A lysine on an exposed strand of this avian galectin, a sugar-binding protein, is the most distinctive residue of the site: a positive charge beside a largely hydrophobic surface. All structures and binding outcomes described here come from computation, and none has been measured.

Target sequence: MPRMLITITGTMNAKPKRFSLDFKRGHDIAFHFNPRFDDSYGKVIVCNSMLQNNWGKEERTAPQFPFEAGKPFKVQVLCEADHFKVAVNDAHLLQYNHREKRLNEVTKLCIAGDISLTSVMPTMI

Starting binder, 68 residues: MKTKTVVINFGPPPRFAYQISEEGNIIYVYDFDEEKWVPAIEKDAEEIEELSEEEIDELVREYLEEQQ

Folding the sequences together gives this model.
Amino acid sequence: MPRMLITITGTMNAKPKRFSLDFKRGHDIAFHFNPRFDDSYGKVIVCNSMLQNNWGKEERTAPQFPFEAGKPFKVQVLCEADHFKVAVNDAHLLQYNHREKRLNEVTKLCIAGDISLTSVMPTMI
Amino acid sequence: MKTKTVVINFGPPPRFAYQISEEGNIIYVYDFDEEKWVPAIEKDAEEIEELSEEEIDELVREYLEEQQ
């Protein structure tokens, strides 16, 4: 996945609870990106990794929550040397430092939750 | 389209993406050139539910080979 930009577009469901992007290395989740409308303390974006069946420490570093119920969105995820970089609607949102460093073995993206997906485009930059 | 699960394989060729319809009876495969989801594989929802991820991957790969 090094130097790969993945662009997805879709529409948030009308009454969403949450959705996730899981960038996977086999069974491991190198990067879990999880916007939640329904977290105990309100809207938050939770990021983590699941390595050898163990979740690590949650990161909640996004300075804003750019997703809106019922509205279209664009998410861009760029794999850089030291971190994933995430932009939403062309505005930078967060960075996630690599915990899984075997980036060439991260070969699958799974998307789940309360969205309707319109397009997906993996691009090398 | 509402989606149950979307999978994008961007590893070894061929790359592909699929999603399963809300009713669970259609596997949509993404056409990267046309930029659209194609209703590629239709089966009973119970049959698709019983398939493993690897089995779905193989169905999608077979579909793509038939399109060449």

The lysine is target K108, which forms salt bridges with binder E53 and D57. The binder's first strand and the following loop pair with target T107, L109 and I111 through backbone hydrogen bonds. Binder F10 sits among hydrophobic side chains at one end, while Y30, F32 and W37 cover the target's L117 to P122 stretch. Each candidate is built on the best design so far, the incumbent, and compared with it.

The first candidate, A17S, replaces a second-strand alanine that grazes target V120. Computed binding goes down sharply. The serine makes no lasting contact, and binder Y30 and F32 both lose V120, with Y30 also leaving S119. A hydroxyl probably suits this nonpolar spot badly and unsettles the neighboring rings.

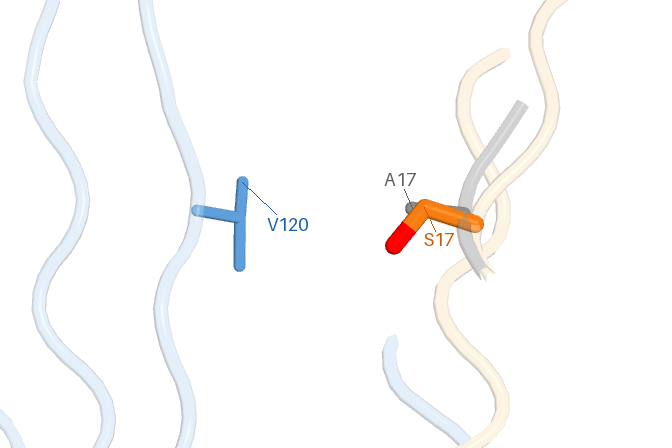
A17S beside target V120, with the old side chain in gray, the new one in orange and target residues in blue. Throughout, dashed lines are the polar contacts of just the one model drawn; the description keeps to bonds found in a majority of the models.

F10V/F32H changes two aromatics: F10 lies against target M1, M4, I6 and V106 through L109, and F32 against V120, M121 and P122. The result is a poorer predicted binder. Valine keeps the backbone bond to T107 but no longer reaches M1, V106 or L109, histidine only brushes its three partners, and binder E53 loses its salt bridge. Reduced hydrophobic coverage at either position could be responsible.

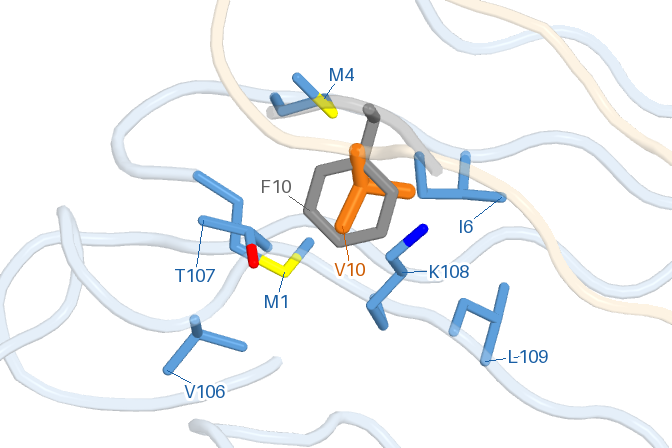
F10V among target M1, M4, I6 and V106 through L109.

In T3N/Y30F, the loop threonine has no regular partner and the tyrosine rests on target S119 and V120. Computed binding goes up, and this candidate becomes the incumbent. N3 is also unengaged, F30 keeps both contacts, and binder F10 picks up target F23, though binder V6 loses I111 and W37 loses L117. Shedding a hydroxyl near V120 may help, but the pair cannot be separated here.

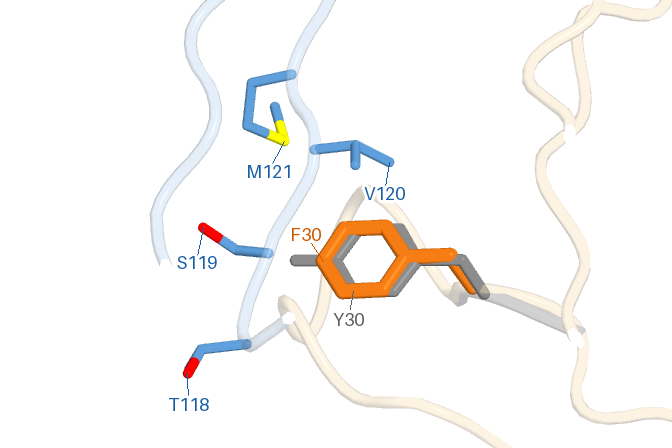
Y30F with target T118 through M121.

G11T/F30V replaces that phenylalanine along with a loop glycine whose backbone bonds to target T107. It is a much poorer predicted binder. T11 touches T107 without the hydrogen bond, V30 falls out of contact, and binder F10 loses target M1 and V106. The loop may need glycine's flexibility, and valine seems too short for position 30.

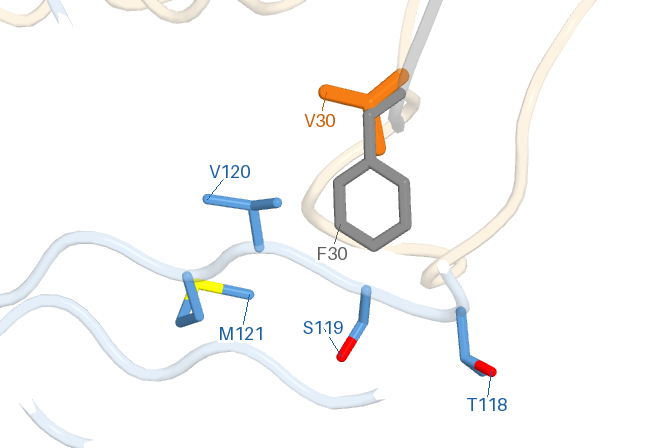
F30V with target T118 through M121.

E49A removes a charge from the binder's first helix, at a position that does not engage the target. Computed binding is essentially unchanged, as fits an alanine that makes no contact either. The incumbent stays.

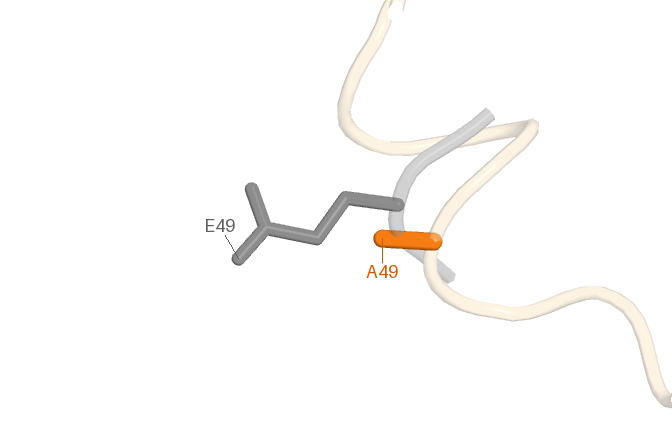
E49A, with no target residue near enough to be drawn.

V6F enlarges a first-strand valine that bonds to the backbone of target I111 and leans on L117. Computed binding goes down. The ring keeps both interactions and adds side-chain contact with I111, so the contacts do not explain the loss. Its bulk may be awkward between the paired strands.

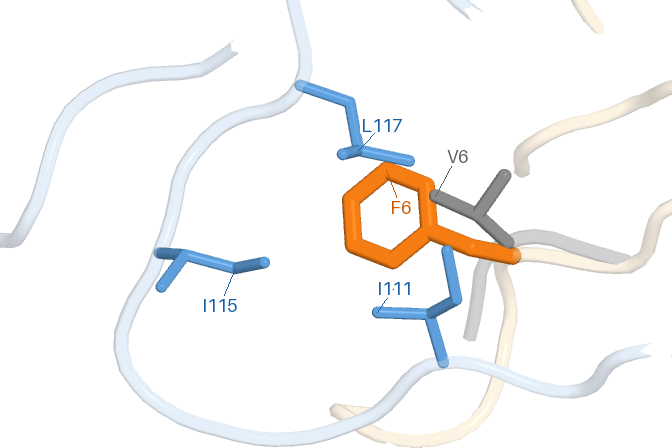
V6F beside target I111, I115 and L117.

Next door, T5M replaces a threonine lying against target C110. Predicted binding holds about level, and the replacement is not kept. Methionine gives up C110 and just skims I111, suggesting that this side chain contributes little.

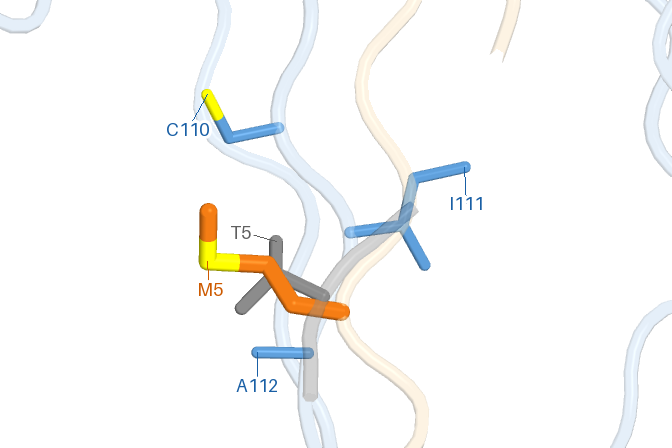
T5M with target C110, I111 and A112.

R15P replaces a loop arginine that, in the incumbent, has only a glancing contact with target P122. This is a better predicted binder and is carried forward. Proline touches P122 just as lightly, and binder F10 loses target F23, so no new contact accounts for the gain. Proline may stiffen a loop that already has several.

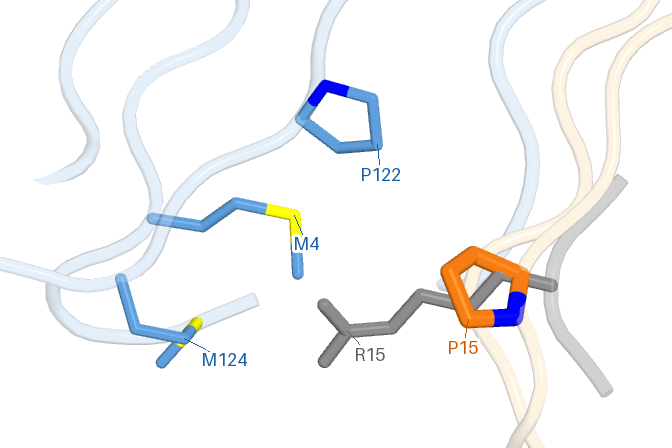
R15P near target M4, P122 and M124.

I8Q/A17N puts amides at two nonpolar positions. I8 bonds to the backbone of target L109 and nestles among L109, I111 and V120, while A17 grazes V120. Computed binding goes down a long way. Q8 keeps the backbone bond and V120 but trades side-chain contact with L109 and I111 for P122. N17 bonds to the V120 backbone, yet binder F30 and F32 lose that valine. As with A17S, polar groups appear to disrupt this cluster, and one new hydrogen bond does not compensate.

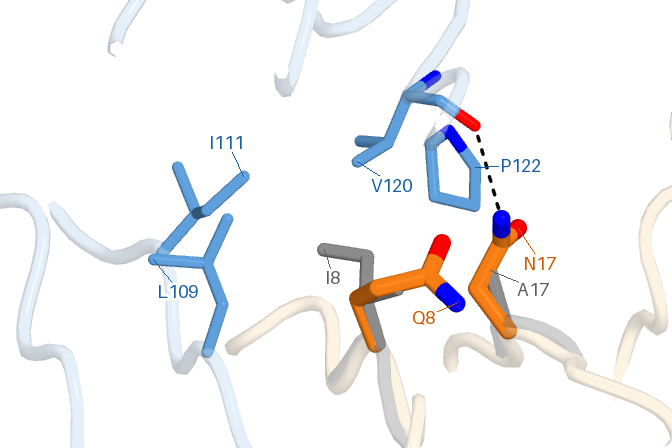
I8Q/A17N with target L109, I111, V120 and P122.

N3A/F32W changes the unengaged asparagine and the ring covering target V120 through P122. The candidate is a poorer predicted binder. A3 remains out of contact, while tryptophan keeps M121 and P122 and exchanges packing against V120 for a bond to its backbone. The larger ring may fit less well, though the loss of asparagine could also matter.

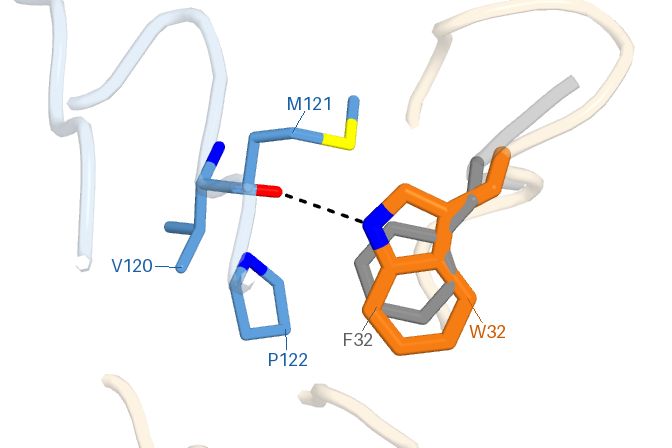
F32W over target V120, M121 and P122.

F10Y/F30M alters the ring in the pocket around target M4, I6 and L109, and the ring on S119 and V120. Computed binding scarcely moves, so the incumbent stands. Y10 loses L109 but bonds to the V106 backbone, M30 keeps both partners, and binder W37 gains a bond to the L117 backbone. Both positions seem to accept another large, mostly nonpolar side chain, unless opposing effects cancel.

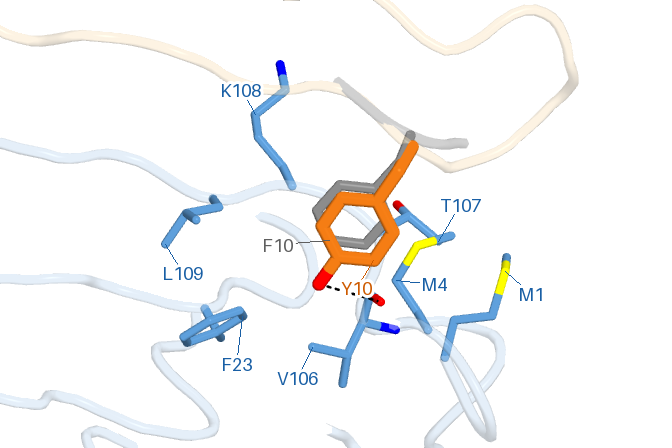
F10Y among target M1, M4, F23 and V106 through L109.

K4A/I8V shortens two first-strand residues: K4 brushes target I111, A112 and G113, and I8 fills the space among L109, I111 and V120. Computed binding goes up, making this the new incumbent. A4 forms backbone bonds with G113 and I115 and rests against I115. Binder K2 gains a backbone bond to target N13, and V6 regains I111. V8 keeps L109 and V120 but lets go of I111, and binder F32 loses V120. The smaller side chains plausibly let the strand pair over a greater length, though neither is tested alone.

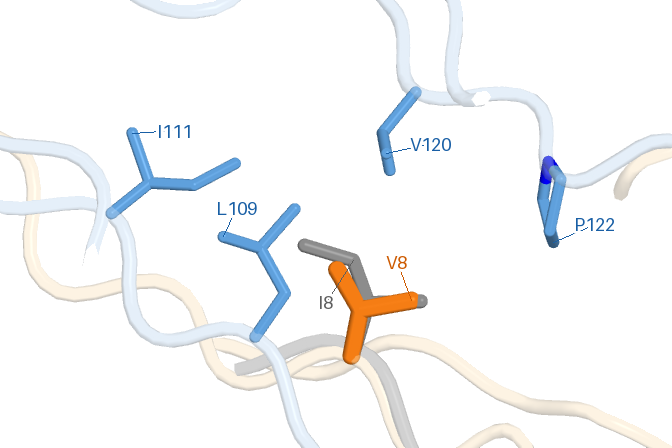
I8V with target L109, I111, V120 and P122.

K2R/F32Y replaces the lysine bonded to target N13 and the ring now lying on M121 and P122. Predicted binding goes down. R2 loses N13 and binder A4 loses its backbone bond to I115, while Y32 keeps both partners. The start of the strand appears to loosen, but a cost from the added hydroxyl cannot be excluded.

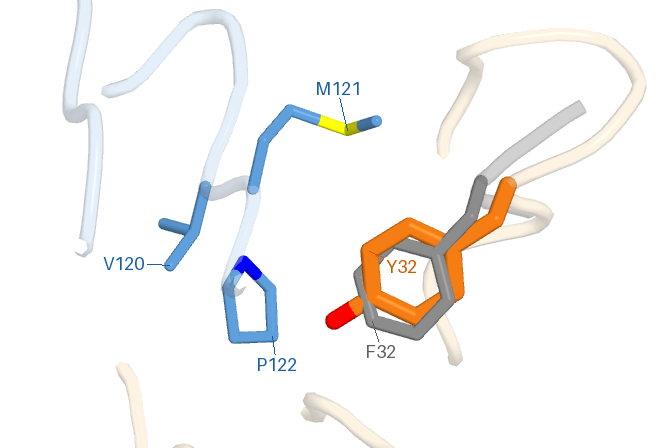
F32Y over target V120, M121 and P122.

In A4Y/D57E, the alanine pairs with target G113 and I115, and the helix aspartate forms a salt bridge with K108. This makes a poorer predicted binder. E57 preserves the bridge, but Y4 loses both backbone bonds and merely skims I111 and A112, while binder K2 loses N13. Tyrosine resembles the earlier lysine here, suggesting that a large side chain obstructs the pairing.

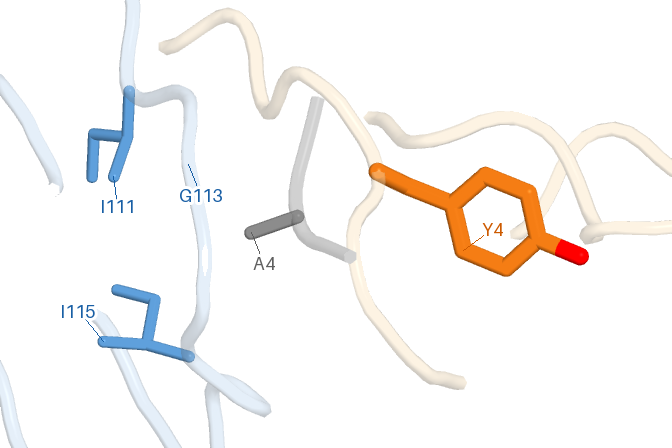
A4Y near target I111, G113 and I115.

F30R puts a charge in place of a ring whose only steady partner in the incumbent is target S119. Computed binding goes down. Arginine still meets S119, so the contacts offer no explanation, but a charge may be costly beside the hydrophobic cluster.

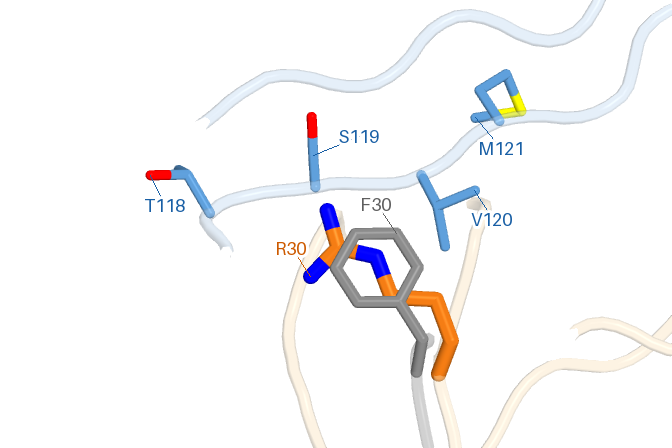
F30R with target T118 through M121.

F30Y restores the starting tyrosine in place of the same ring on target S119. It is a poorer predicted binder than the incumbent. Y30 adds contact with V120, but binder K2 loses N13 and A4 no longer leans on I115. How the hydroxyl causes this is unclear, although the result supports a role for Y30F in the earlier gain.

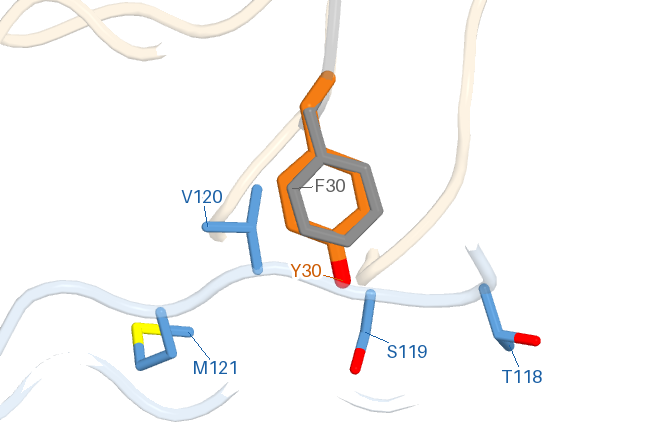
F30Y with target T118 through M121.

The best design overall carries T3N/K4A/I8V/R15P/Y30F. It is a far better predicted binder than the start, and its interface is modelled with confidence.

Final binder: MKNATVVVNFGPPPPFAYQISEEGNIIYVFDFDEEKWVPAIEKDAEEIEELSEEEIDELVREYLEEQQ

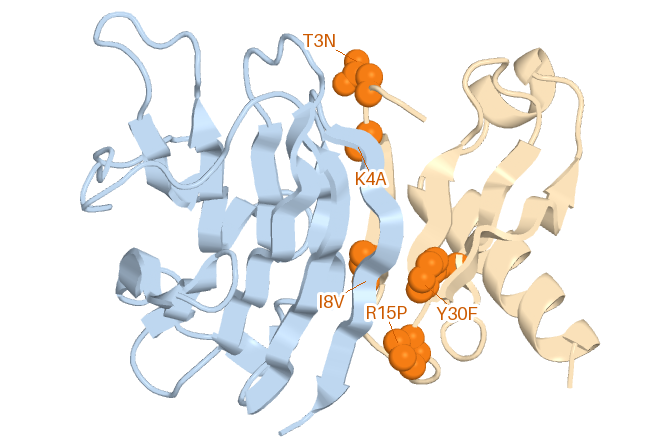
The final complex, with the target in pale blue, the binder in pale orange and side chains that differ from the start as orange spheres.

The predictions favor a binder strand that pairs with the target backbone at T107, L109, I111, G113 and I115. Its side chains should be compact, with alanine at binder position 4 and valine at 6 and 8. Position 10 should carry an aromatic ring for the pocket around target M4, I6 and L109, followed by glycine at 11.

Across target T118 through P122, the favored arrangement is phenylalanine at binder positions 30 and 32, alanine at 17 and proline at 15, with methionine a possible alternative at 30. Binder W37 and the acidic residues at 53 and 57, which flank target K108, persist in the final interface, though none is tested by removal. Positions 5 and 49 look tolerant.

The changes to avoid are bulk at binder positions 4 and 6, polar groups at 8 and 17, and a short, charged or hydroxyl-bearing side chain at 30. Several of these preferences rest on paired replacements, and the clearest single warning is serine at 17, next to target V120.